# A nanobody at an acidic face of FtsK/SpoIIIE

A tryptophan sits in a loop at the heart of this site, with glutamates and small hydrophobic patches around it. The target is the cell division protein FtsK/SpoIIIE from Actinomycetota, possibly a single domain of it, and the binder is a nanobody. All structures and outcomes here were predicted by computer, and none was measured in an experiment.

Target sequence: MSLLEFWPDYGPGPLLTEDGKPADLQSLGLSGELVEELECWNGQYAEEKIPVDGNGDSAWLGEGRSLLLRTRDALACDVEVVVTEPWWGEDPT

Starting nanobody: QVQLQESGGGLVQPGGSLRLSCAASGSPIRIYPMGWYRQPPGKQREWVATITRRGGITYADSVKGRFAISRDNAKNTVYLQMNDLKPEDTAVYYCNADRLRKDSWGQGTQVTVSS

Modelled complex:
Amino acid sequence: MSLLEFWPDYGPGPLLTEDGKPADLQSLGLSGELVEELECWNGQYAEEKIPVDGNGDSAWLGEGRSLLLRTRDALACDVEVVVTEPWWGEDPT
Amino acid sequence: QVQLQESGGGLVQPGGSLRLSCAASGSPIRIYPMGWYRQPPGKQREWVATITRRGGITYADSVKGRFAISRDNAKNTVYLQMNDLKPEDTAVYYCNADRLRKDSWGQGTQVTVSS
Repeated sequence: MSLLEFWPDYGPGPLLTEDGKPADLQSLGLSGELVEELECWNGQYAEEKIPVDGNGDSAWLGEGRSLLLRTRDALACDVEVVVTEPWWGEDPT
Repeated sequence: QVQLQESGGGLVQPGGSLRLSCAASGSPIRIYPMGWYRQPPGKQREWVATITRRGGITYADSVKGRFAISRDNAKNTVYLQMNDLKPEDTAVYYCNADRLRKDSWGQGTQVTVSS
């Protein structure tokens, strides 16, 4: 069982490996379209998008929740994606 | 594997201040949410404060307004500034790094607030 973290940030993402490095999205068996959507969405990241001290960007956060679910559905059953932040629509790990 | 070492505890009078430090080695703290916990004498360990990788800060109600958590990724260190200390703040204070359900804990530093 492989474990990935859903963590949008500056640079490549939004999936991190257990040791905190960007996962290689091309190697995960995802469609080219989904990889492009993940990369485009992650590329819009800025600190104000995340509701740490404010409301964040609700549209961008909503897109992220949808991409999280779609990515889980597309991944092999032995790959688990977890969240560690409360705004992704589920209790954080 | 991150290793954590607390320092800065001691004996202080009520109303006093202390600053705890948590030095990390073996891994950069940049990748960890960090927290402070405490275990009062004869009680279970309780949460005190958290600082996330994105800089979000939360406190237990009992310390809000008196304690301040901060992190310095360049020094690989987390701090807990404790002001207006009260006897009920007496405890062993622990630093924690928790990512992906894998906790790392320091050995603890004793804080005693007594006249």

Numbering is sequential along each chain, with no antibody scheme. Every swap was made in the binder, on the best design so far, called the template.

At the start, the binder's CDR2 loop laid R53 and R54 against that tryptophan, target W7. In CDR3, R99 and K102 formed salt bridges with target E5 and E18, respectively.

## The three binding loops

The first variant combined I31->V, R53->L, G55->P and L100->F. I31 had grazed target D19, and G55 target V52. R53 had contacted target E5, W7 and T84, while L100 rested on target L3 and E18. The variant was predicted to bind far less tightly than the template. No reliable pose emerged, though losing R53's salt bridge to E5 may have contributed.

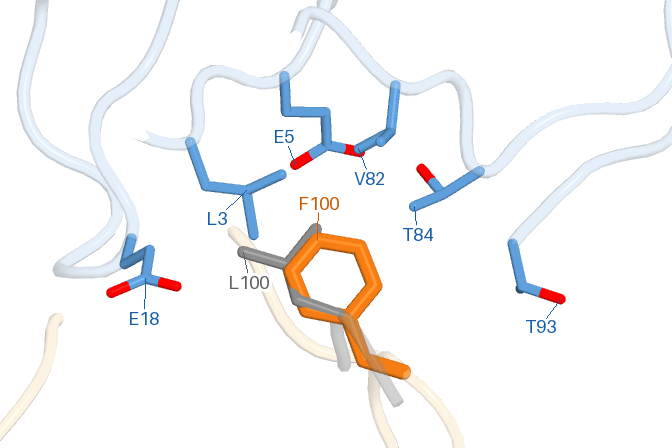
L100->F near target L3, E18 and V82, with the old side chain gray, the new one orange and target residues blue. Dashes in these pictures mark polar contacts in a single prediction; a bond that most other predictions lack is treated as absent in the text.

Next, I31->L and L100->I reshaped the side chains facing target D19 and target L3 and E18. The pair seemed to diminish predicted affinity sharply. Both swaps kept size and hydrophobicity, and with no dependable pose, the contacts offered no explanation.

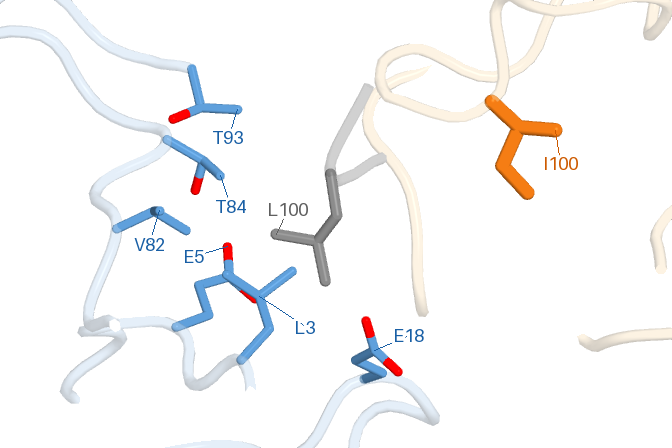
L100->I near target L3 and E18, overlaid on the template's pose.

G56->L enlarged a residue brushing target V52, and R101->Y replaced one packed against target T93. Modelled recognition of the target was much poorer. The binder's placement became uncertain, perhaps because it lost a positive charge facing an acidic surface.

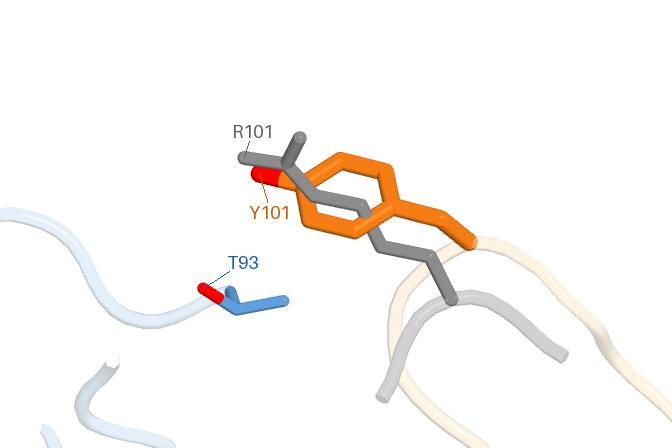
R101->Y beside target T93, overlaid on the template's pose.

R54->Q, R99->L, L100->M and K102->R came together. R54 had nestled among target W7, Y45, I50 and V52, hydrogen-bonding to Y45 and the P8 backbone and pairing with E85. R99 had held target E5 and the T17 and E18 backbone, and L100 and K102 had also touched E18. Binding was predicted to be far weaker, with no settled pose. Neutralizing both arginines probably cost their salt bridges.

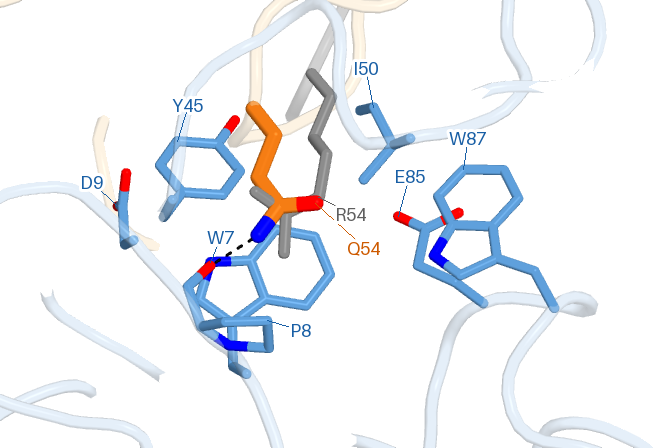
R54->Q among target W7, Y45, I50 and E85.

G56->L, by target V52, was then paired with L100->I, by target L3 and E18. These swaps appeared to cut computed affinity steeply. No charge had changed and no clear pose formed, leaving the cause open.

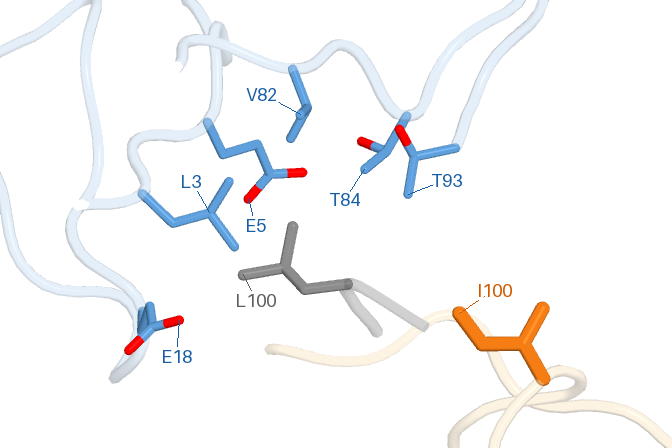
L100->I near target L3, E18 and V82, overlaid on the template's pose.

## Around the tryptophan and the edge of CDR1

R53->G and R54->I replaced the arginines that lay on target W7 and paired with E5 and E85. Predicted recognition was far poorer, and no convincing complex formed. With both charges gone, CDR2 presumably had nothing to offer those glutamates.

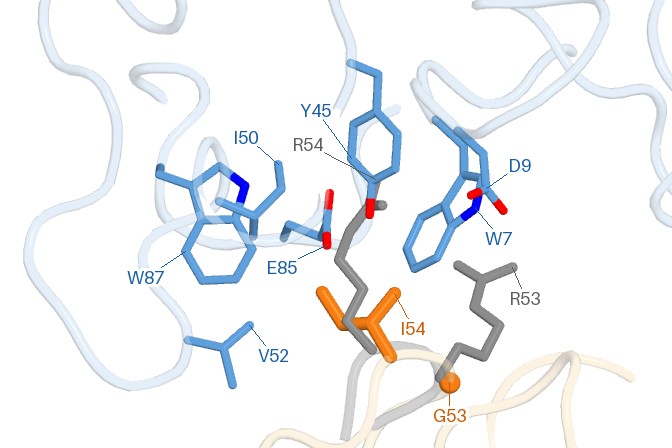
R53->G and R54->I near target W7 and E85, overlaid on the template's pose.

R30->H, at a position without steady contact, joined I31->L near target D19 and L100->I near target L3 and E18. This variant was expected to bind much less tightly. It gave no trustworthy pose, like the earlier I31->L and L100->I pair alone.

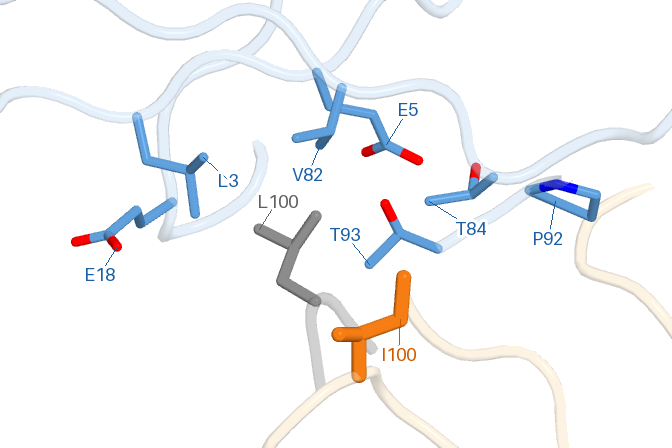
L100->I near target L3, E18 and T93, overlaid on the template's pose.

R53->K and R54->S changed the residues on target W7, while R101->E and K102->W changed those touching target T93 and E18. The set seemed to reduce modelled affinity drastically. The pose was unresolved, plausibly because so much positive charge was removed or reversed opposite an acidic site.

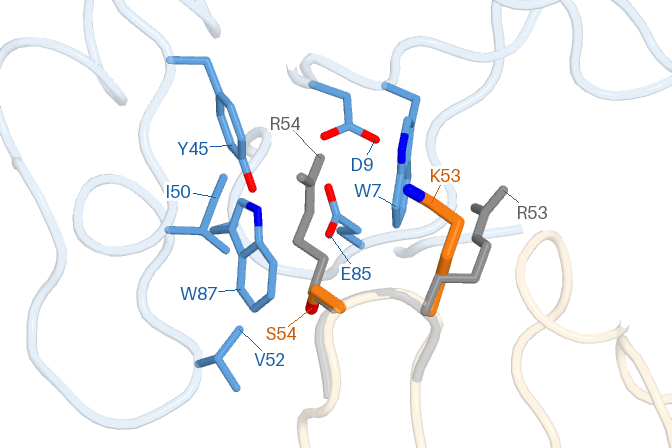
R53->K and R54->S near target W7, Y45 and E85, overlaid on the template's pose.

P33->N altered a residue with no steady contact, and G56->L again enlarged the one skimming target V52. Predicted recognition was better, and this variant became the template. L56 now packed on V52, N33 made no lasting contact, and K102 lost its salt bridge to target E18. The added hydrophobic contact may have helped, but G56->L had fared badly with other partners, so it could not take sole credit.

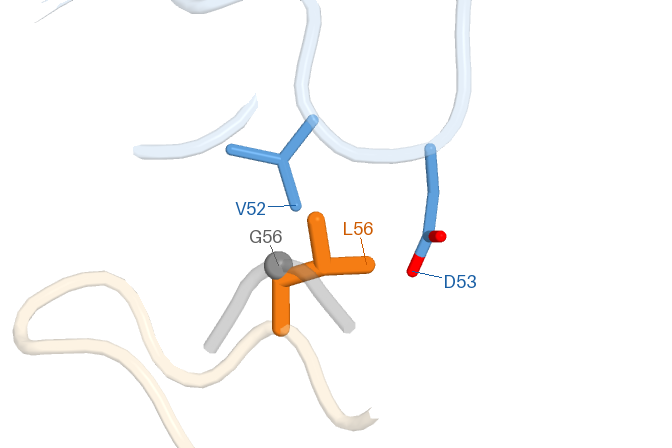
G56->L beside target V52 and D53.

## CDR3 and the glutamates

L56->Y and R99->N replaced the leucine on target V52 and the arginine gripping target E5, T17 and E18. The variant was predicted to bind far more weakly than its template, with no stable placement. Asparagine is short and neutral, so it could not have kept the salt bridge.

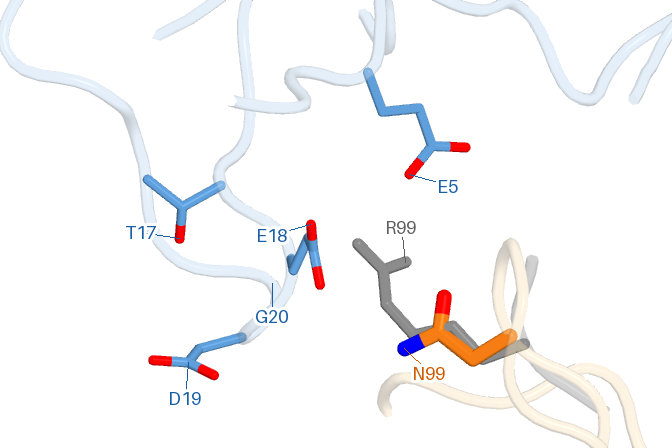
R99->N near target E5, T17 and E18.

R53->K changed a contact with target E5 and W7, and L100->Y a contact with target E18. They seemed to lower computed affinity greatly. No firm pose showed why, although the aromatic ring may have crowded position 100.

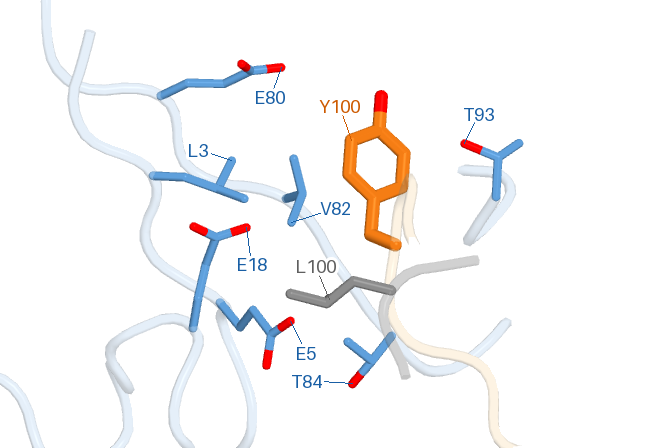
L100->Y near target L3, E5, E18 and V82.

R53->K, R54->K and R99->K swapped the arginines paired with target E5 and E85, while L100->D changed the leucine on target E18. Modelled recognition was far poorer, without a credible pose. The lysines kept their charge, but aspartate beside E18 probably introduced repulsion, and K99 may not have reproduced arginine's hydrogen bonds.

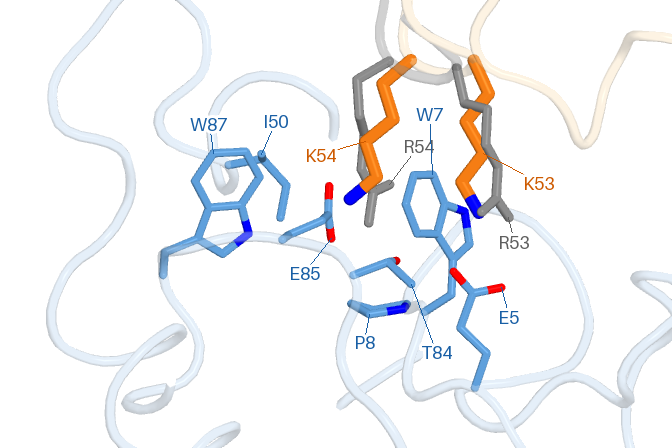
R53->K and R54->K near target E5, W7 and E85, overlaid on the template's pose.

R30->H and D98->N, both without steady contacts, accompanied L100->I at target E18. The variant was predicted to bind more tightly and became the template. H30 and N98 made no lasting contacts, I100 lightly touched target L3, E18, V82, T84 and T93, and R101 gained a salt bridge to target E80. Since L100->I had appeared only in losing variants before, context probably mattered, perhaps N33 or the removal of D98's negative charge.

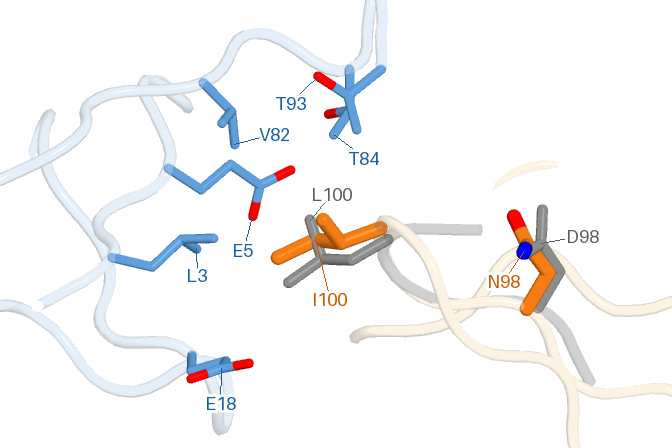
L100->I and D98->N near target L3, E18, V82 and T93.

## CDR1 and the neighbouring loops

I31->L changed a residue now resting on target G20, N33->V one without steady contact, and I100->L reversed the swap near target L3 and V82. Together they seemed to diminish predicted affinity, and the template stayed. L31 still lay on G20, V33 made no steady contact, and L100 packed on target L3, E5 and E18. These contacts did not explain the decline.

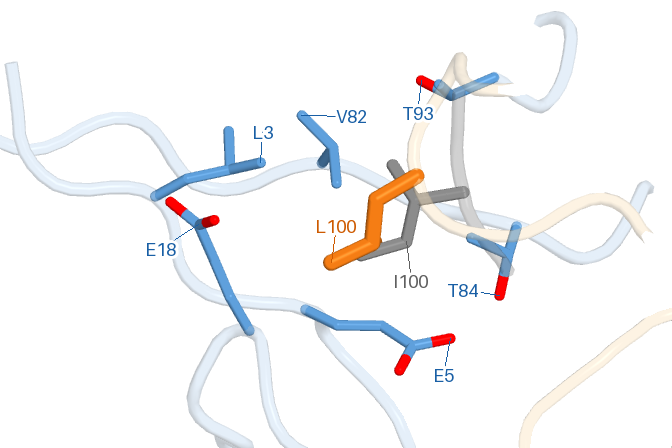
I100->L near target L3, E5 and E18.

R99->Y and I100->F put rings in place of the arginine holding target E5, T17 and E18 and the isoleucine grazing target L3 and V82. Computed recognition was much poorer, and the pose was unclear. Lost charge and added bulk were both plausible causes.

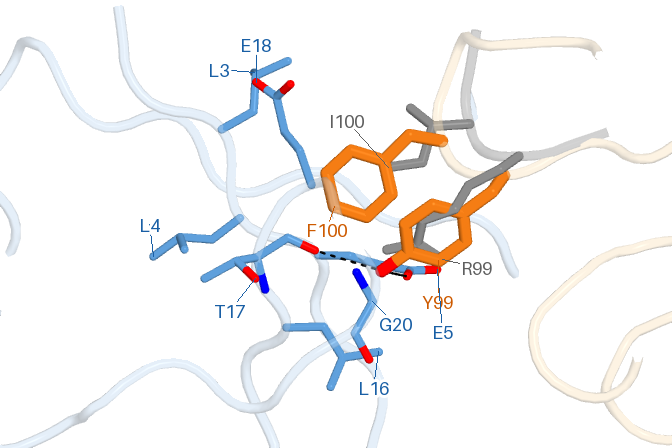
R99->Y and I100->F near target L3, E5, T17 and E18.

R53->V, R54->Y and R99->H replaced the arginines bridging to target E5 and E85. This variant was expected to bind far less tightly. No reliable complex formed, probably because none of the replacements carried a dependable positive charge.

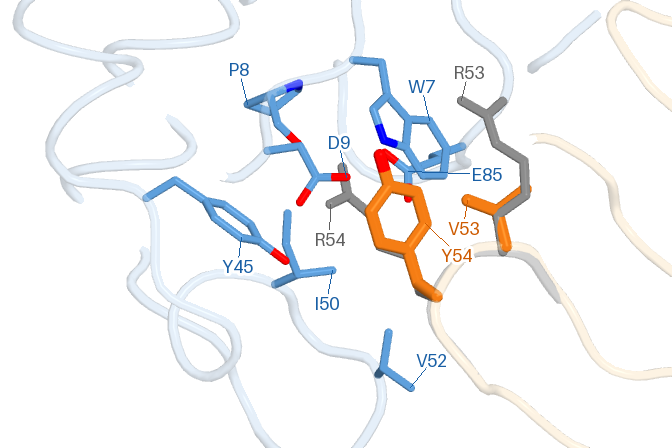
R53->V and R54->Y near target W7, Y45 and E85, overlaid on the template's pose.

I29->F, I31->L, R53->G and R54->K came together. I29 had made no steady contact, I31 had rested on target G20, and the arginines had lain on target W7, pairing with E5 and E85. The swaps seemed to enhance predicted affinity, and were kept.

L31 now packed on target W7, L16 and G20, while G53 only grazed W7 and F29 made no steady contact. K54 kept the E85 salt bridge and P8 backbone hydrogen bond, lying against target W7, Y45, I50 and W87. N33 gained a hydrogen bond to the target T84 backbone, L56 reached W87, and I100 settled on L3. Removing R53's side chain may have let L31 reach W7, though no variant isolated this.

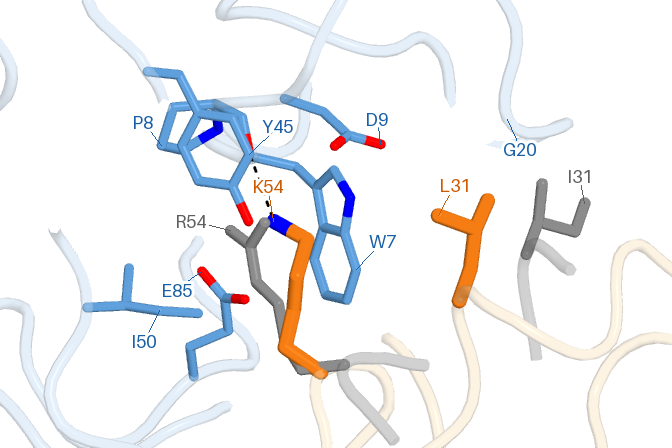
R54->K and I31->L near target W7, G20, Y45 and E85.

## The assembled interface

That last variant was the best overall, with a confidently modelled interface and far better predicted binding than the start. It carried I29->F, R30->H, I31->L, P33->N, R53->G, R54->K, G56->L, D98->N and L100->I.

Final nanobody: QVQLQESGGGLVQPGGSLRLSCAASGSPFHLYNMGWYRQPPGKQREWVATITGKGLITYADSVKGRFAISRDNAKNTVYLQMNDLKPEDTAVYYCNANRIRKDSWGQGTQVTVSS

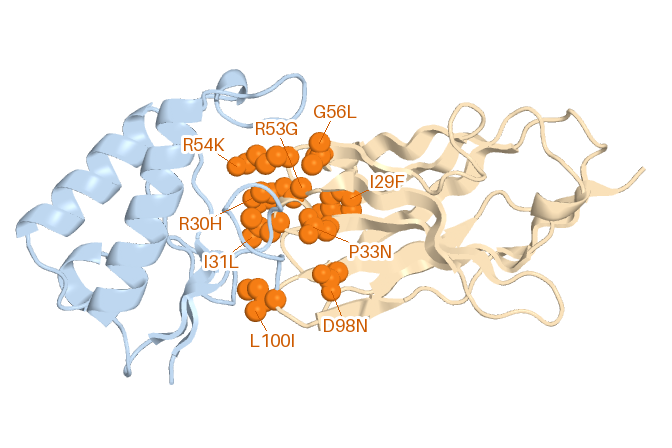
The final complex, with the target pale blue, the binder pale orange and side chains that differ from the start as orange spheres.

## What this target wants

The predictions favor long, positive side chains facing the target's glutamates. Lysine or arginine at binder position 54 can lie along target W7 and reach E85. R99 pairs with target E5 and hydrogen-bonds to the T17 and E18 backbone, while R101 and K102 meet E80 and E18. R53 proved dispensable in the final combination.

Between the charges, they favor aliphatic packing: L31 on target W7 and L16, L56 on V52 and W87, and I100 on L3 and V82. N33, present in every improved design, ended up bonding to the T84 backbone.

The predictions argue against neutral residues at 54, any replacement of R99, aromatic rings at 100, and acids at 100 or 101. Those swaps always came with others, so each warning is an inference. Even the favored swaps depended on context, and the predictions support them as a set.